Fitting a helical minibinder to an anti-anti-sigma factor

The binding site on this anti-anti-sigma factor from Nonomuraea pusilla poses a problem of mixed chemistry. Its loops carry acidic side chains beside a phenylalanine, while its helices set arginines among leucines and valines. A binder has to meet both kinds of charge and cover the greasy surface between them, without taking a charged group out of water and leaving it unpaired.

The target sequence: MTAAGAGRRGAPAGTAPSCHLLHADDLVRVTCTRGSGPSVVRLAGEVDASNAAEVGRALARARQIDELIVLDAAGLAFVDVAGVRTLARFCREGWTRLDNVPPRMMRLLRVLNWPLV

The starting binder, 64 residues long: MEKLKKKFKIIKEKIKKLEERLDKEKDPEKRERLLKKLKKLYFLYEKVWEKIEKEEKREKKKNN

The predicted pose of the binder on its target:
Amino acid sequence: MTAAGAGRRGAPAGTAPSCHLLHADDLVRVTCTRGSGPSVVRLAGEVDASNAAEVGRALARARQIDELIVLDAAGLAFVDVAGVRTLARFCREGWTRLDNVPPRMMRLLRVLNWPLV
Amino acid sequence: MEKLKKKFKIIKEKIKKLEERLDKEKDPEKRERLLKKLKKLYFLYEKVWEKIEKEEKREKKKNN
């Protein structure tokens, strides 16, 4: 994700967004962007059983900072059952909006009869 | 342990290929067969990972 526009243009006109890397491994990058609205947590790459626990811990850290979170799944190239469980649990345990769910993830949710809303 | 991790990756690749087929398949009957196969692959994939987790716990106890 680009950080373009994060610079200050002389005087601050408002709160500058901040971007934090919550987790990165060979498969996935999890970032959190904080600003004037709810924090946006972005997933880029793959979440499978091998890294789902680490992703879950990264999401929990973001939740501790902000009660309202948008989980942006647009960059999620692959997800398995463990990944879905982790994301669904996170969404159920807080005030989270799940955005940009990839078609393949939607298919997996339907195959599993998983209520994600 | 190496065999289980290799199997895990092989099944993941099979799932990805099946997902690509589903993206293109329009015939409802073929789609239904592919979806059933996909569900079975995800189930097998999860079982292999459970074995990996159990083996990793056994290894950690030995190393402690």

All structures and binding changes described here are computational predictions, not experimental observations.

The binder starts with two helices against the site. On the first, F8 lies against target D48 and A49, while K12 and K16 reach the acidic loop and join I15 around target F78. Farther along, E19 and D23 face target R104 and R107. On the second helix, Y42 sits among target V79, D80, V81 and L108, and W49 covers target A49 and S50. Both chains have an E46: the target's pairs with binder K12 and K16, and the binder's pairs with target R85.

Every swap is in the binder, and each variant is compared with the parent, the best design so far. A predicted gain makes the variant the new parent, while a loss leaves the parent as it was.

The first variant, E19W, gives a predicted gain. The glutamate on the first helix formed a salt bridge and a backbone hydrogen bond with target R107. Tryptophan gives these up and rests against both R104 and R107. Elsewhere, binder Y45 moves its hydrogen bond from target D80 to D48, and binder L35 reaches target V111. Arginine offers a hydrocarbon stem as well as a charge, so an uncharged neighbour may suit this spot better than an acid. W19 is carried forward.

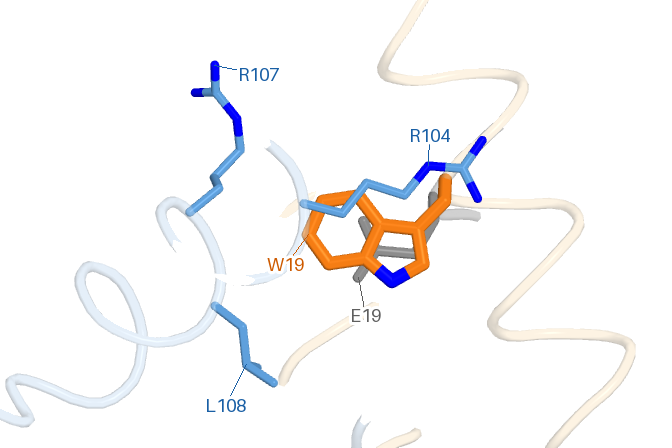
E19W beside target R104, R107 and L108, with the old side chain in gray, the new one in orange and target residues in blue. These views use one predicted model apiece and draw its polar contacts as dashes; the discussion ignores those that don't recur across predictions.

Combining I10S, Y45H and E46D brings a predicted gain too. Position 10 has no lasting contact with the target before or after. On the second helix, Y45 spread across target D48, F78 and D80, whereas the smaller histidine concentrates on D80 and hydrogen bonds to it. Aspartate at binder position 46 keeps the salt bridge to target R85 and adds contact with V81. Shorter polar side chains may fit this stretch more closely, though no single swap can take the credit. All three enter the parent.

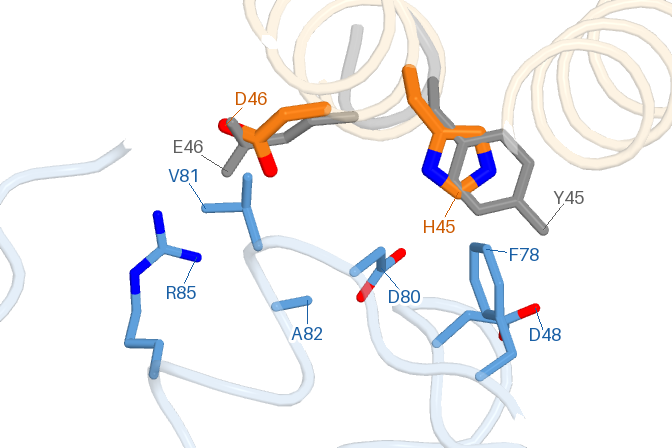
Y45H and E46D with target D48, F78, D80, V81 and R85.

K12R on its own produces a large predicted loss. In the parent, the lysine bridges target E46 and D48 while lying against F78. With arginine, the binder has no reliable placement on the target. Since the positive charge is preserved, the likely issue is shape: a broad, flat guanidinium group may not fit where lysine's compact tip does.

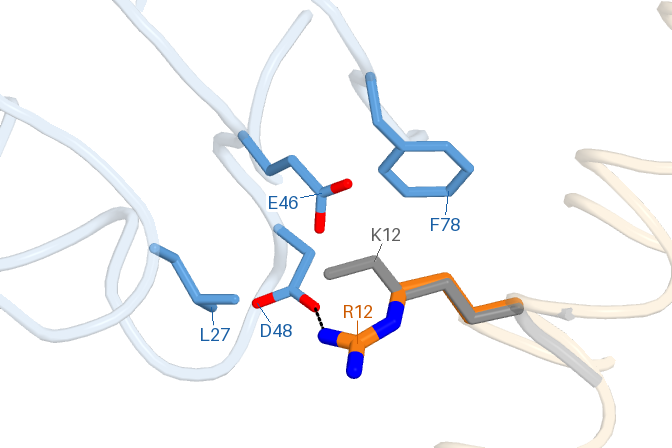
K12R among target L27, E46, D48 and F78.

Pairing K12R with W49F also leads to a large predicted loss. Phenylalanine offers a smaller ring where tryptophan covered target A49 and S50, but the complex is too uncertain to show new contacts. K12R is damaging enough alone that this says little about position 49.

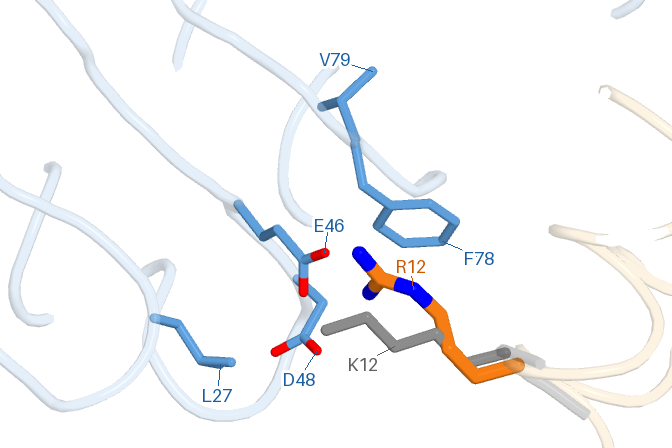
K12R near target E46, D48, F78 and V79, with the variant overlaid on the parent's pose.

For L22Y, the result is a large predicted loss. The leucine, on the first helix, only grazes target R107. In the variant the binder sits differently, with the tyrosine against target P38, outside the original site. A bulky ring here may disturb the original fit or favor a competing one, so a light contact need not mean spare room.

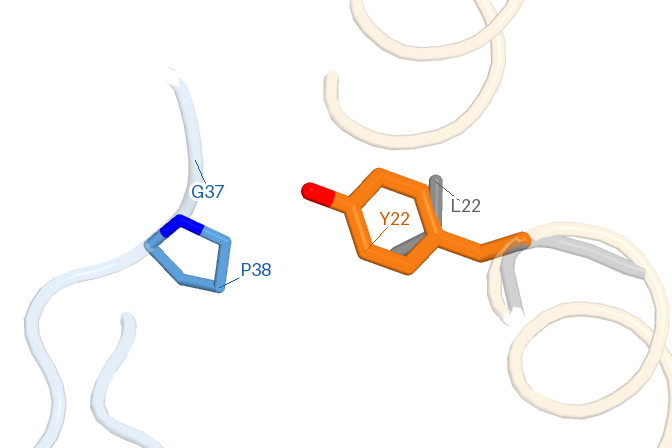
L22Y near target G37 and P38, with the parent overlaid on the variant's pose.

W19D, Y42F and H45K together give a large predicted loss. The new charges do find partners, D19 with target R104 and R107, and K45 with target D48 and D80. However, F42 lacks the hydroxyl that bonded to the backbone of target V79, and its contacts move toward V111 and L112. Binder D46 also loses target R85, and binder F43 leaves target L112. The blame cannot be divided, but added salt bridges clearly do not guarantee a better prediction.

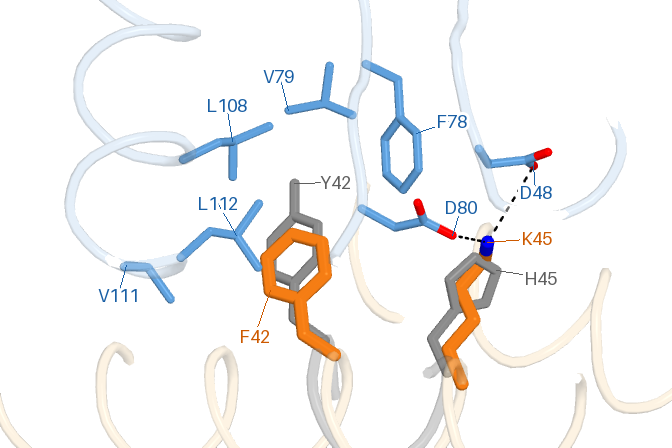
Y42F and H45K with target D48, V79, D80, L108, V111 and L112.

The single swap E20Y comes out as a large predicted loss. The glutamate on the first helix only brushes target R104, yet with tyrosine there is no dependable binding arrangement. Trading an acid for a bulky ring near that arginine may be unfavorable, although so faint a contact does not explain the size of the effect.

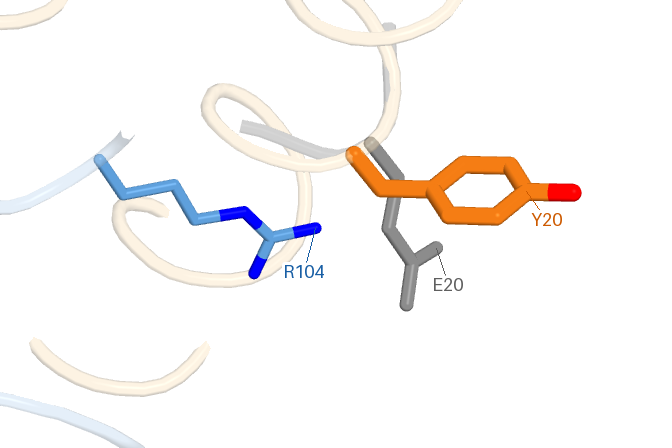
E20Y beside target R104, with the variant overlaid on the parent's pose.

With K12A, D23Y and K39L, the predicted loss is large. The swaps remove the charges that paired binder K12 with target E46 and D48, and binder D23 with target R104, and they alter the side chain resting on target V111. No clear pose emerges, plausibly because salt bridges disappear at two separate parts of the site.

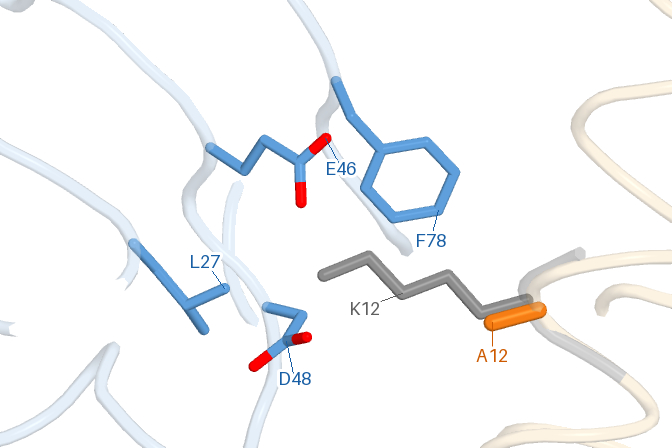
K12A near target E46, D48 and F78, with the variant overlaid on the parent's pose.

A variant carrying F8S, K12R and W49D shows a large predicted loss. The parent's two rings covered the target loop from D48 to S50, and their small polar replacements hold no consistent contact. The binder adopts another pose, with R12 against target V117. Uncovering the loop may contribute, but the presence of K12R prevents a separate verdict.

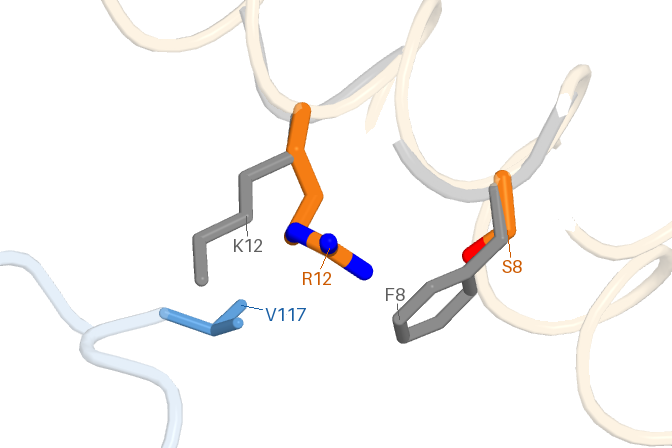
K12R and F8S with target V117, the parent overlaid on the variant's pose.

Swapping in I15Y, Y42D and F43L causes a large predicted loss. In the parent these positions supply much of the nonpolar contact: I15 on target F78, Y42 on V81 and L108, and F43 on L112. The variant cannot be placed with confidence. One plausible cost is that D42 puts a negative charge beside target D80 and a greasy patch that offers it little compensation.

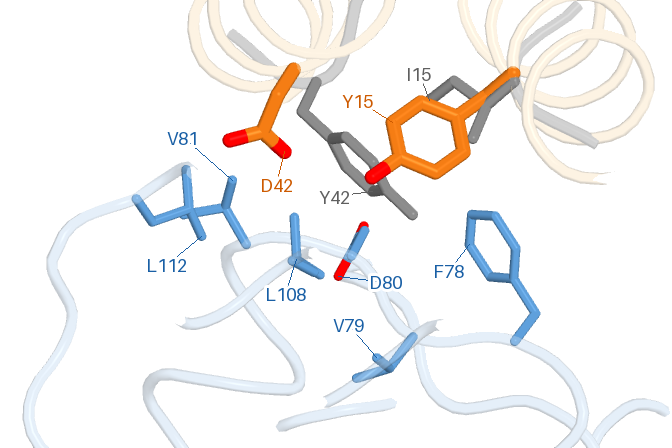
Y42D and I15Y near target F78, D80, V81 and L108, with the variant overlaid on the parent's pose.

K12R, E20L and Y42R add up to a large predicted loss. Besides repeating the arginine at position 12, they remove an acid near target R104 and put a charge where the tyrosine ring met target V81 and L108. The placement is unreliable, and K12R could account for that by itself.

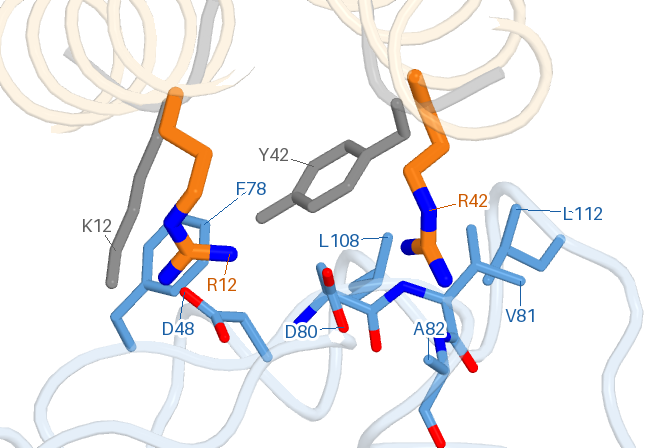
Y42R and K12R near target D48, F78, D80 and L108, with the variant overlaid on the parent's pose.

Tested alone, K12M yields a large predicted loss. Methionine is long and flexible like lysine and could in principle lie against target F78, but it cannot form salt bridges with target E46 and D48. The binder finds no convincing pose. Read alongside K12R, this suggests that the position needs both lysine's charge and its shape.

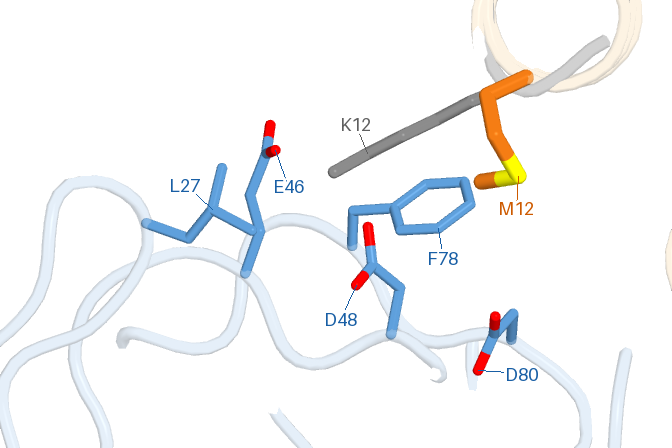
K12M near target E46, D48, F78 and D80, with the variant overlaid on the parent's pose.

The pair K12Y and K39D registers a large predicted loss. Tyrosine brings a neutral ring to the target's two acids, while aspartate shortens the second-helix side chain that leaned on target V111. There is no trustworthy pose to inspect, but the missing lysine at position 12 is a likely cause.

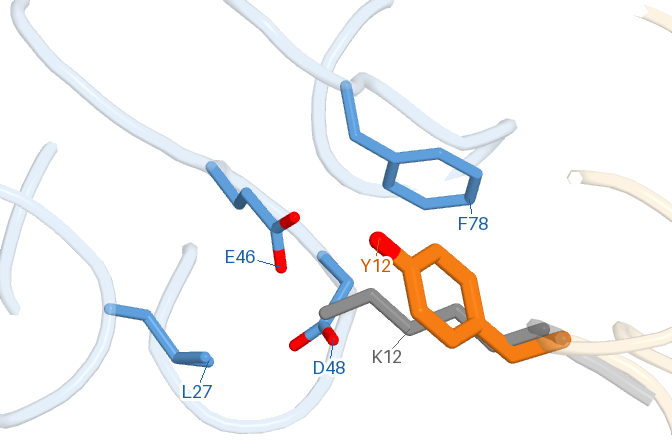
K12Y near target L27, E46, D48 and F78, with the variant overlaid on the parent's pose.

When K12H is combined with K39F, a large predicted loss follows. Histidine is shorter than lysine and mostly neutral, so it is probably a poor partner for target E46 and D48. The binder's position is again uncertain, leaving open whether phenylalanine could suit target V111.

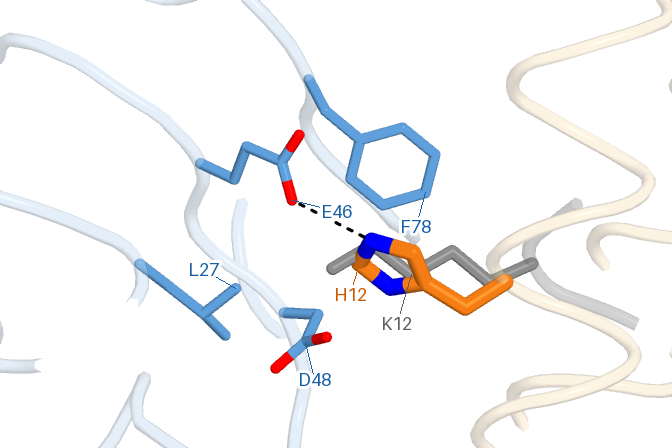
K12H with target L27, E46, D48 and F78.

K16L, L35I and D46H result in a large predicted loss. K12 is intact here, but binder K16 can no longer pair with target E46, and the acid facing target R85 is gone. L35I is a milder change at a glancing contact with target V111. No settled pose appears, which hints that one or both of those salt bridges matter.

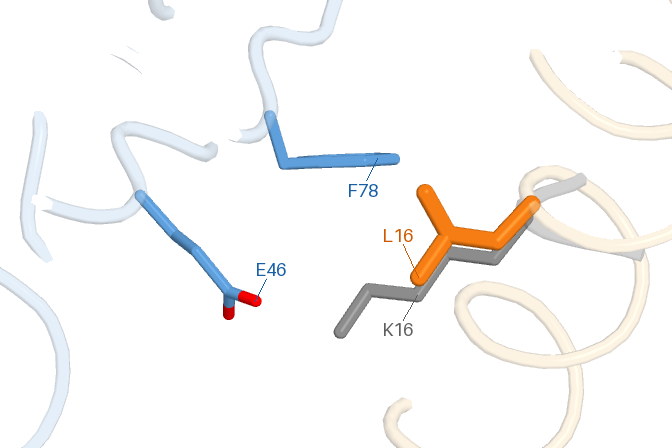
K16L beside target E46 and F78.

F8W, K24A and K37E result in a predicted gain. Tryptophan lies on target D48 and A49 just as phenylalanine did, and its larger ring may cover them more fully. Positions 24 and 37 make no sustained contact in either form, but their swaps reduce the positive charge of a lysine-rich binder and could affect its helices. The contacts do not single out a cause, and all three swaps pass into the parent.

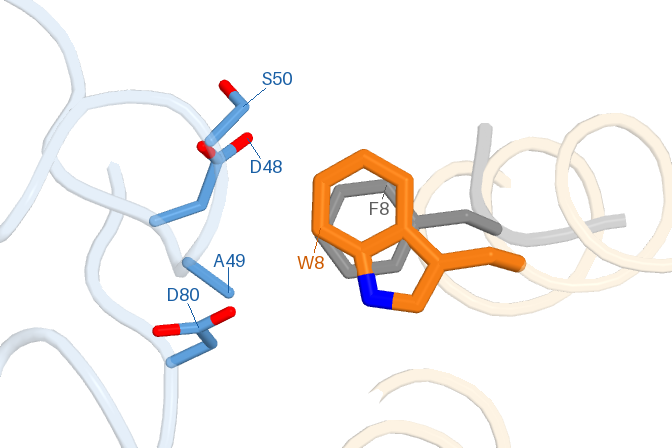
F8W with target D48, A49, S50 and D80.

Against this parent, K12N, E20T and Y42F give a large predicted loss. The short, neutral asparagine scarcely reaches target D48 and F78, and lysine's salt bridges vanish. T20 hydrogen bonds to target R104, while F42 leaves the V79 to V81 stretch and lies on target L108, V111 and L112. The binder shifts, losing contacts with target R107 as well. The earlier single swaps make position 12 the leading suspect.

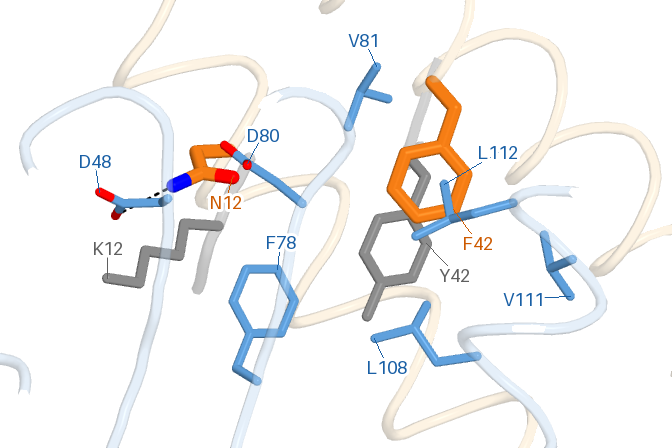
Y42F and K12N with target D48, F78, D80, L108, V111 and L112.

Making W19A and E20D together earns a predicted gain. Tryptophan touched target R104, R107 and L108, and alanine keeps only R104. In exchange, D20 forms a salt bridge with R104, which the longer glutamate hardly reached, and binder L22 and D23 engage target R107. Binder Y42 loses its hydrogen bond to target V79 and its contact with V81, so neither seems essential. Alanine leaves position 19 uncharged and may give its neighbours room to approach the arginines, though neither swap is tested alone. Both are kept.

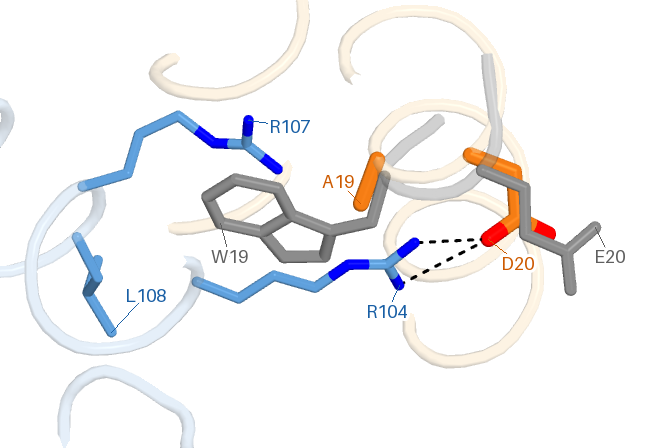
W19A and E20D beside target R104, R107 and L108.

That variant is the best overall, with a large predicted gain over the start and a confidently modelled interface. It carries F8W, I10S, E19A, E20D, K24A, K37E, Y45H and E46D.

Its sequence: MEKLKKKWKSIKEKIKKLADRLDAEKDPEKRERLLKELKKLYFLHDKVWEKIEKEEKREKKKNN

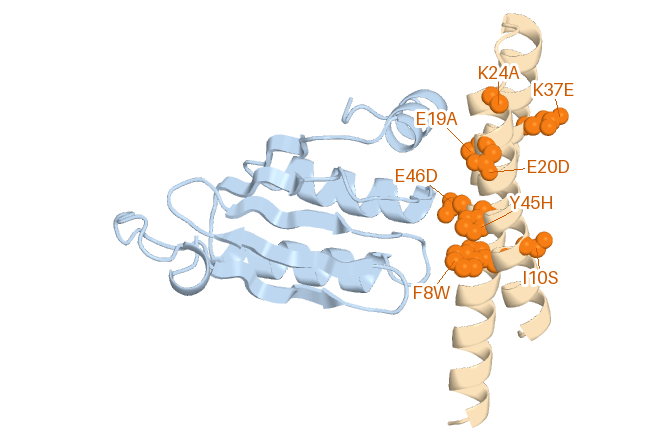
The whole final complex, with the target in pale blue, the binder in pale orange and side chains that differ from the start as orange spheres.

Above all, the predictions favor lysine at binder position 12, paired with target E46 and D48 and lying against F78, with I15 and K16 alongside. At target R104 and R107, they favor aspartates at binder positions 20 and 23, an uncharged residue at 19 and leucine at 22. The best design also covers target A49 and S50 with tryptophans at 8 and 49, meets target L108 and L112 with Y42 and F43, and offers H45 to target D80 and D46 to target R85. Most of these preferences rest on combined swaps and are less certain than the one at position 12.

The predictions argue against replacing K12, even with arginine, and against tyrosine at 20 or 22. Every variant that replaces Y42 also fares badly, though always with other swaps present. What they favor overall is aromatic cover for the target's loop and greasy patch, with charged side chains of suitable length and shape facing each cluster of opposite charge.